# A minibinder against a Gracegardnervirinae helix-turn-helix protein

The target was a helix-turn-helix DNA binding domain protein from Gracegardnervirinae.

Target sequence: MINTRKSPRTFDTRIIEVGDNVKAGAAALDCKTPSPAAAQAAFDDGRCLLDELLTETTWIPDRPAVQKMYRSLEEAVRLMNLAPNNRRVQGAVIEIADRVLGASIRLADRWTA

Starting binder: MRRRYERLEDLKDEARHVLYGGQDPRMQLRDAMFILLKFHKAGLASAEEYRRARRIYNDFADSSDPDDDEIEAAADPLLRRLRPVIRRLERRR

Backbone model:
């Protein structure tokens, strides 16, 4: 018998965690010594959290918005894989992160537990 | 509980980073909004202050291609709210 000992985290808490990772990834690029590897790792962590939300059997609020956030972080990671040191690419990735963070804020607020 | 205060120390450090970072104004605006959301959920920002911040943020999301000066002007009221909360958290030590 599998026995879980942890209370499930609420949707808003999980979305805020995505926001934390997205913010960290953008901060890794928006500094004097950008770290594309750190940014990619943070965006991947955020993407994995979204994947967990999307693949669980439990109903989630606003599945289309969460799917859009996932696809956005996929694009950010793809760009960092292709051209990590290109300044224009880094700027584009920061803009993606900004939009995902905005979505995180709206979802966490709207679906506050 | 005591874990709430430990998370608040992390939030305080995060807020200080936003204030002193000298970062891209667009990032400052979203970071400030994100921190105020977390302060509100922790009971450190009133519902009224949070709704005001959200209104400023949403008006900006509807704005067509604002320049850096417009972004900074929108962020300023949110940034001014962070300092009193940081000061309050520092006194609790």
């Amino acid at each position: 018998m599998i026995n879980t000992r942890k209370s499930p985290r609420t949707f808003d808490t999980r979305i805020i965690e995505v926001g934390d990772n997205v913010k960290a990834g953008a901060a890794a690029l928006d500094c004097k010594t950008p770290s594309p590897a750190a940014a990619q790792a943070a965006f991947d962590d955020g993407r994995c959290l979204l994947d967990e939300l999307l693949t669980e059997t439990t109903w989630i609020p606003d599945r289309p918005a969460v799917q859009k956030m996932y696809r956005s972080l996929e694009e950010a990671v793809r760009l960092m894989n292709l051209a990590p040191n290109n300044r224009r690419v880094q700027g584009a990735v920061i803009e993606i992160a900004d939009r995902v963070l905005g979505a995180s804020i709206r979802l966490a607020d709207r679906w506050t537990a | 509980m005591r874990r709430r205060y430990e998370r608040l120390e992390d939030l305080k450090d995060e807020a200080r980073h936003v204030l002193y970072g000298g970062q891209d104004p667009r990032m400052q605006l979203r970071d400030a909004m994100f921190i105020l959301l977390k302060f509100h959920k922790a009971g450190l920002a009133s519902a009224e202050e949070y709704r005001r911040a959200r209104r400023i943020y949403n008006d900006f999301a509807d704005s067509s291609d604002p320049d850096d000066d417009e972004i900074e002007a929108a962020a300023d009221p949110l940034l001014r709210r962070l300092r009193p909360v940081i000061r309050r958290l520092e006194r609790r030590r």

All structures and outcomes described here were computed, and none was confirmed by experiment.

## The binder's second helix and its neighbours

In the first trial, with binder glutamine 23 changed to arginine and arginine 26 to tyrosine, the predicted association deteriorated sharply. Neither original residue had a stable contact with the target, and the variant could not be placed reliably, so the contacts offered no explanation. The starting design was kept.

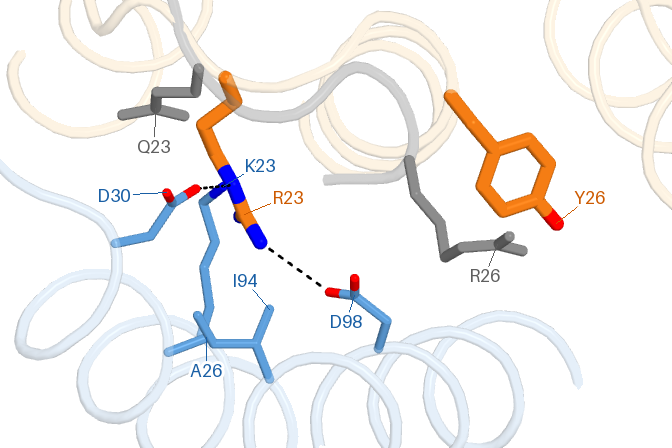
Binder glutamine 23 to arginine and arginine 26 to tyrosine, with target Lys23, Ala26, Asp30, Ile94 and Asp98; old side chains are gray, new ones orange and target residues blue. The close-ups each come from a single predicted structure, whose polar contacts are dashed; a bond that most other predictions lack is treated as absent in the text.

Changing arginine 30 to lysine, phenylalanine 34 to leucine and isoleucine 35 to alanine was likely a major setback, and left the binding mode uncertain. Binder Arg30 had formed a salt bridge and a backbone hydrogen bond with target Asp98, while Phe34 had lain against target Ile16, Gly19, Asp20, Lys23, Leu101 and Ile105. Ile35 had only grazed target Lys23. Lysine offers fewer hydrogen-bond donors than arginine, and leucine less surface than phenylalanine, so either could have contributed. The changes were discarded.

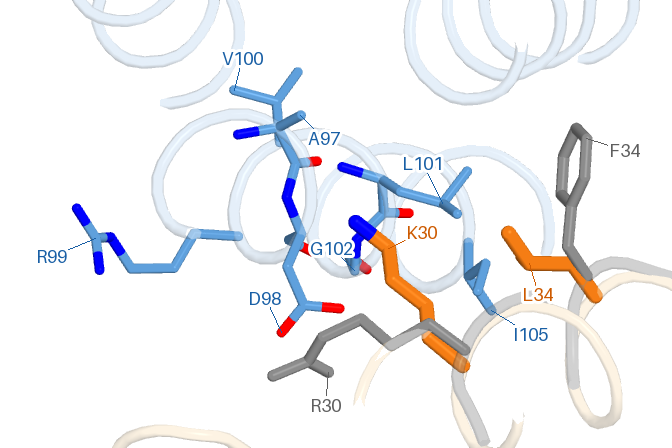
Binder phenylalanine 34 to leucine and arginine 30 to lysine, overlaid on the earlier pose, with target Asp98, Leu101 and Ile105.

For glutamate 14 to tyrosine with arginine 54 to serine, the computed affinity fell far below that of the starting design, which was again retained. Binder Glu14 had paired with target Lys23, despite the nearby negative charge of target Asp20, and binder Arg54 had paired with target Asp109. No reliable complex emerged, but neutral replacements could not have preserved these salt bridges, which may explain the decline.

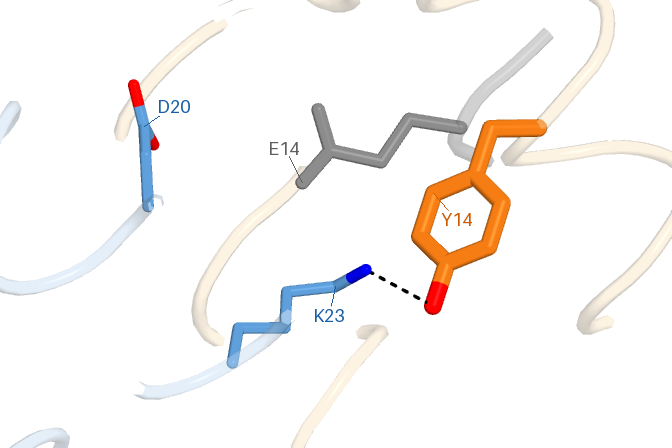
Binder glutamate 14 to tyrosine, with target Asp20 and Lys23.

With methionine 27 changed to arginine and tyrosine 57 to phenylalanine, the modelled association improved. Binder Met27 had rested on target Ala26; arginine kept that contact and added salt bridges to target Asp30 and Asp98. Binder Tyr57 had scarcely reached target Gly102 and Ile105, whereas phenylalanine, lacking the hydroxyl, settled against Ile105. Both changes suited their surroundings chemically, though their contributions were not separated. This variant became the best design so far.

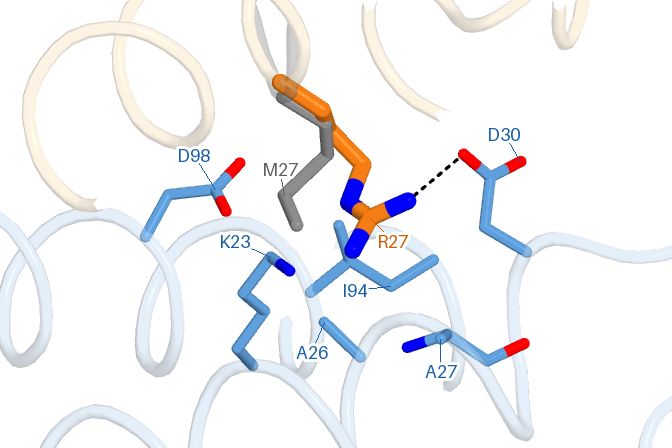
Binder methionine 27 to arginine, with target Ala26, Asp30 and Asp98.

## The periphery and the surface around target Lys23

Methionine 1 to aspartate, together with proline 66 to alanine, was predicted to be a large improvement, and both changes were carried forward. Neither loop position held a contact with the target before or after. Elsewhere, binder Arg27 shifted its packing from target Ala26 to Asp98, and binder Lys41 stopped packing against target Asp12. These small rearrangements did not account for so large a gain.

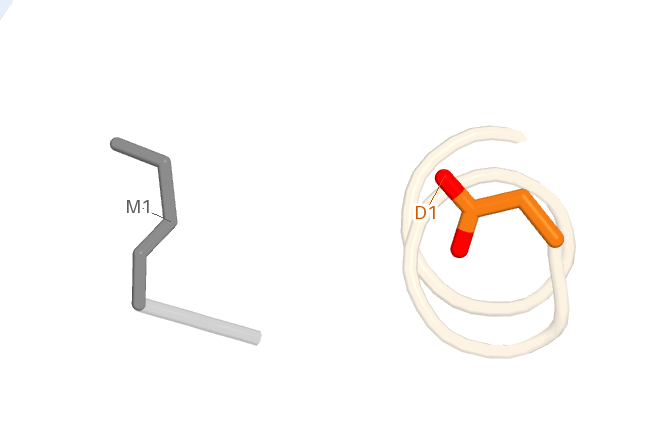
Binder methionine 1 to aspartate, with the old binder overlaid on the new pose and no target residue near enough to draw.

With glutamate 14 to histidine and valine 18 to leucine, affinity in silico declined relative to the best design so far, and the pair was dropped. Binder His14 escaped the like-charge encounter between Glu14 and target Asp20, but only brushed target Lys23, and Leu18 lost the marginal contact that Val18 had made with that lysine. As with tyrosine, losing an acid near Lys23 may have been costly, although the Glu14 salt bridge was not evident in the design from which this variant was made.

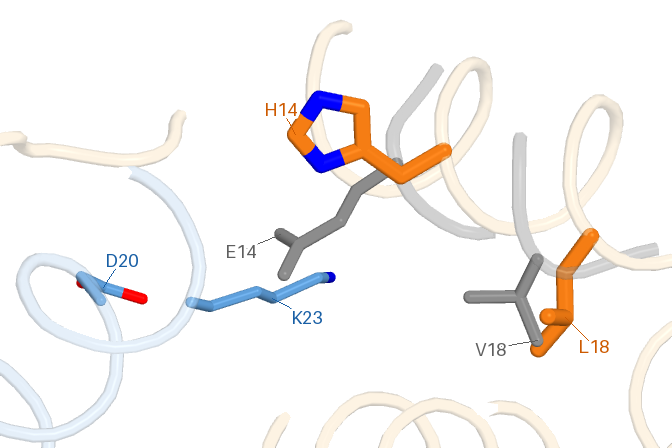
Binder glutamate 14 to histidine and valine 18 to leucine, with target Asp20 and Lys23.

With tyrosine 20 changed to glycine, aspartate 24 to proline and glutamine 28 to arginine, the predicted association strengthened, and all three were adopted. Binder positions 20 and 28 had no lasting target contact in either form. Pro24 came lightly against target Asp30, while binder Arg27 lost its packing on target Asp30 and Asp98. Removing a negative charge near Asp30 or stiffening the loop might have helped, but the contacts gave no clear cause.

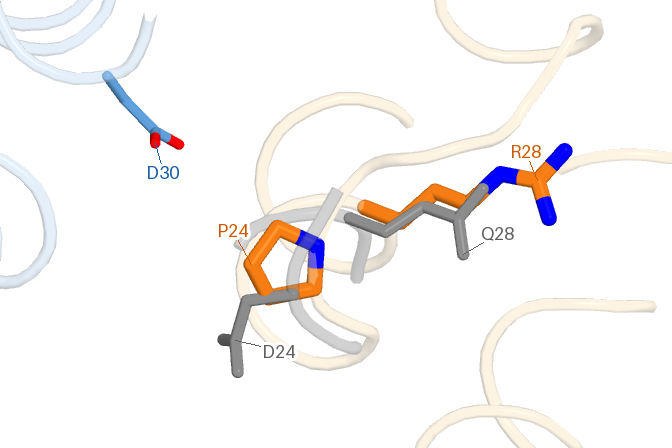
Binder aspartate 24 to proline and glutamine 28 to arginine, with target Asp30.

Aspartate 31 to tryptophan, combined with arginine 51 to alanine, was likely an improvement and gave the next best design so far. Binder Asp31 had by then only skimmed target Lys23 and Leu101, whereas tryptophan packed against Lys23. An aromatic ring can cover the aliphatic stem of a lysine, which makes this a plausible source of the gain. Binder position 51 engaged the target in neither form, though an indirect effect could not be excluded.

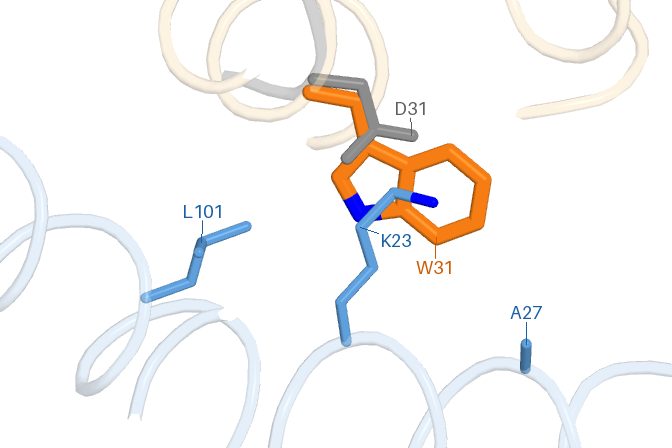
Binder aspartate 31 to tryptophan, with target Lys23, Ala27 and Leu101.

## The central patch and the flank around target Asp109

For arginine 4 to alanine with alanine 61 to asparagine, the computed affinity was on par with the best design so far. Binder position 4 stayed clear of the target. Asn61 reached target Gly102, which alanine had not, and binder Phe57 gained packing against target Arg106. These additions brought no evident benefit, and the changes were not kept.

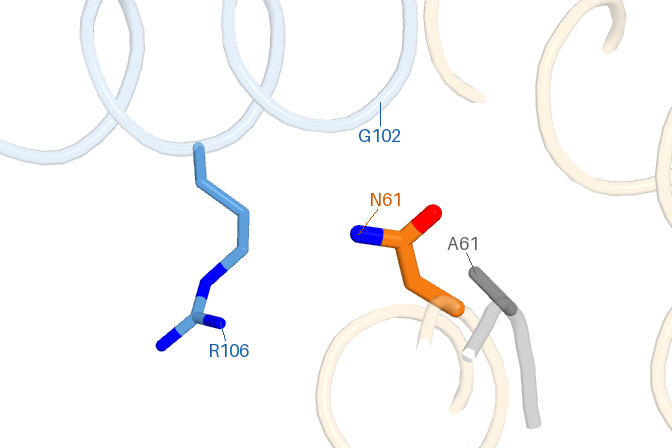
Binder alanine 61 to asparagine, with target Gly102 and Arg106.

With phenylalanine 34 changed to isoleucine and lysine 38 to leucine, the modelled association weakened greatly, and the variant was set aside. Binder Ile34 still met target Gly19, Lys23, Leu101 and Ile105, but no longer Ile16 or Asp20. Leu38 gave up the lysine's salt bridge to target Asp20 and hardly reached Ile16. Binder Arg7 picked up a salt bridge to Asp20, but Arg30 lost its hydrogen bond to the target Asp98 backbone, and Leu37 and Tyr50 lost packing on target Asp109. As in the Leu34 variant, a smaller aliphatic side chain may have underfilled the central patch, though neither trial isolated position 34.

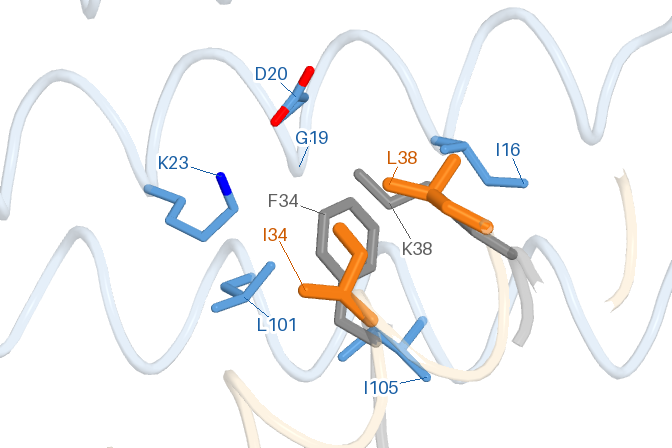
Binder phenylalanine 34 to isoleucine and lysine 38 to leucine, with target Ile16, Gly19, Asp20, Lys23, Leu101 and Ile105.

Arginine 3 to aspartate, glutamate 48 to glycine and isoleucine 71 to leucine were together likely a wash, and were not retained. These binder positions, in the first, third and fourth helices, had no persistent contact with the target before or after.

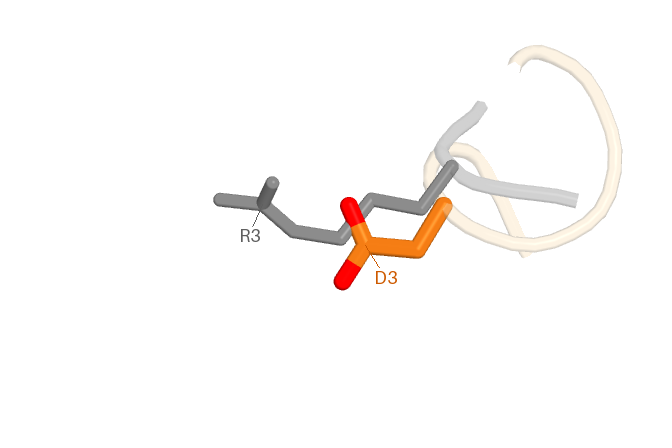
Binder arginine 3 to aspartate, with no target residue within drawing range.

For tyrosine 50 to glycine with aspartate 62 to asparagine, the predicted affinity declined, leaving the best design so far unchanged. Binder Tyr50 had packed against and hydrogen-bonded to target Asp109, and glycine did neither. Binder Asp62 had formed a salt bridge with target Arg106, whereas neutral asparagine only grazed Arg99 and Arg106. Binder Leu37 also came away from target Ile16. New contacts from binder Lys41 to the target Ala108 backbone and from Phe57 to Arg106 apparently did not compensate.

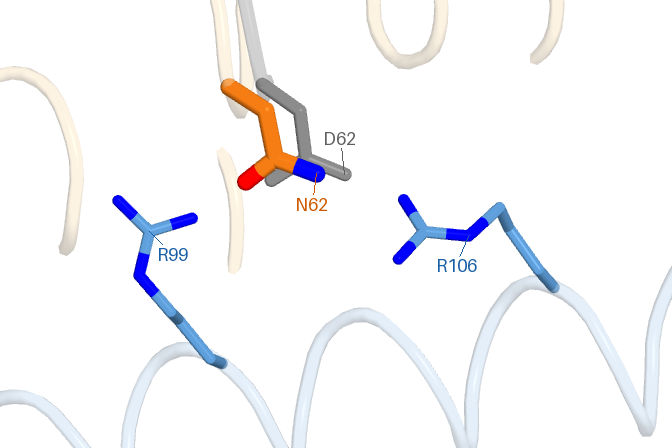
Binder aspartate 62 to asparagine, with target Arg99 and Arg106.

## The rim and outer surfaces

With tryptophan 31 changed to histidine, isoleucine 35 to valine and arginine 92 to alanine, the modelled association seemed to hold. Binder His31 packed against target Lys23 as tryptophan had, suggesting that a smaller ring could serve there. Positions 35 and 92 had no regular target contact with either residue. None of the changes was carried forward.

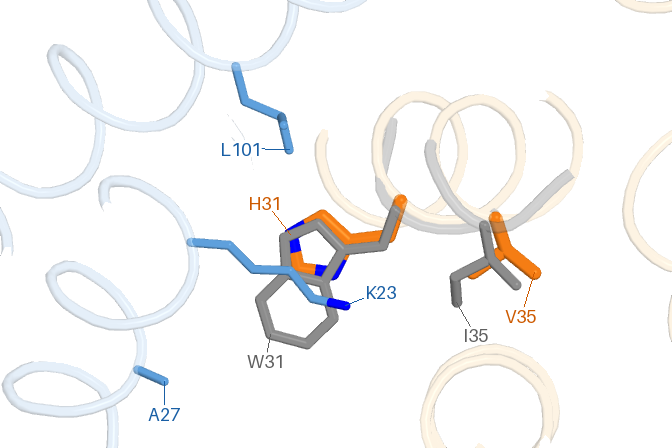
Binder tryptophan 31 to histidine and isoleucine 35 to valine, with target Lys23, Ala27 and Leu101.

Serine 46 to proline, paired with alanine 61 to asparagine, made little predicted difference and was not adopted. Binder position 46 remained off the interface. Asn61 again met target Gly102 and Phe57 again reached target Arg106, while binder Arg30 also packed against Gly102. Extra contact along this edge thus appeared dispensable in both Asn61 variants.

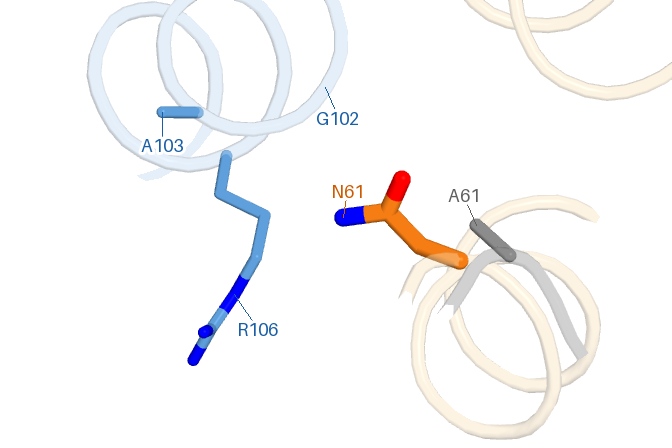
Binder alanine 61 to asparagine, with target Gly102, Ala103 and Arg106.

For histidine 17 to serine with proline 84 to arginine, the computed affinity matched that of the best design so far, which was kept. Neither binder position engaged the target in either form, and renewed packing of binder Lys41 on target Asp12 brought no apparent advantage.

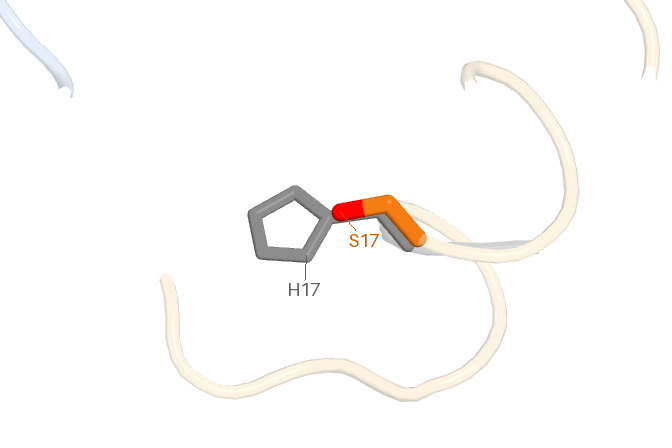
Binder histidine 17 to serine, with no target residue close enough to show.

With alanine 42 changed to serine and glutamate 72 to glutamine, the predicted association was likewise about the same. Both binder positions stayed out of contact, although binder Lys41 gained packing on target Asp12 and Phe57 on target Arg106. These changes were also left out.

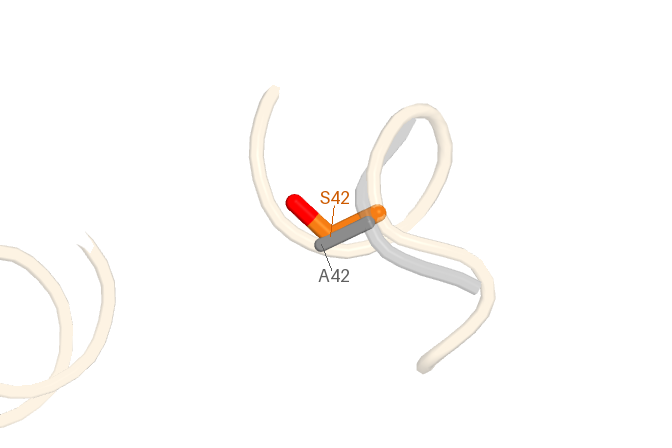
Binder alanine 42 to serine, with no target residue near enough to appear.

## The complete interface

The best design overall was the one that introduced Trp31 and Ala51. It also carried Asp1, Gly20, Pro24, Arg27, Arg28, Phe57 and Ala66. Its interface was modelled with confidence, and its predicted binding was far better than that of the starting design.

Final binder: DRRRYERLEDLKDEARHVLGGGQPPRRRLRWAMFILLKFHKAGLASAEEYARARRIFNDFADSSDADDDEIEAAADPLLRRLRPVIRRLERRR

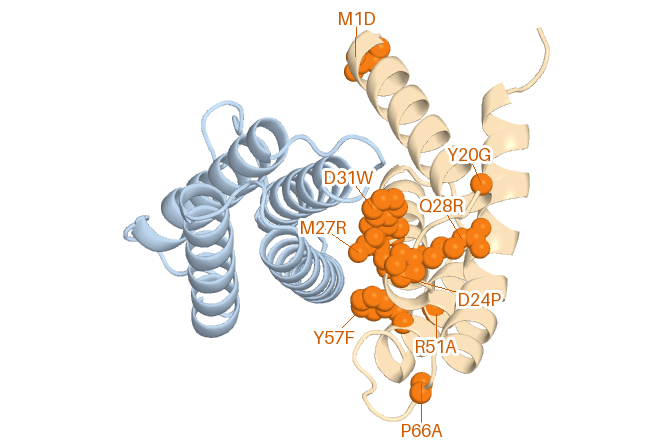
The final complex, with the target pale blue, the binder pale orange and side chains that differ from the start as orange spheres.

The predictions favored a hydrophobic centre on target Ile16, Leu101 and Ile105, covered by a large aromatic at binder position 34 and flanked by Met33, Leu37 and Phe57. A ring at position 31, either tryptophan or histidine, suited target Lys23.

Around this centre, the models favored complementary charges. Binder Arg27 paired with target Asp30 and Asp98, Lys38 with Asp20, Lys41 with Asp12 and Arg54 with Asp109. Binder Arg30 hydrogen-bonded to the backbone of target Asp98, and Tyr50 to Asp109. Acids at binder positions 14 and 62 answered target Lys23 and Arg106.

Because changes were always tested in groups, these preferences remained inferences. The predictions argued against shrinking Phe34, removing the Tyr50 side chain or neutralizing the salt-bridge partners at positions 14, 38, 54 and 62. Many positions outside the interface tolerated substitution, but not all could be assumed to do so: replacing binder Gln23 and Arg26 together was strongly disfavored, although neither had held a contact with the target.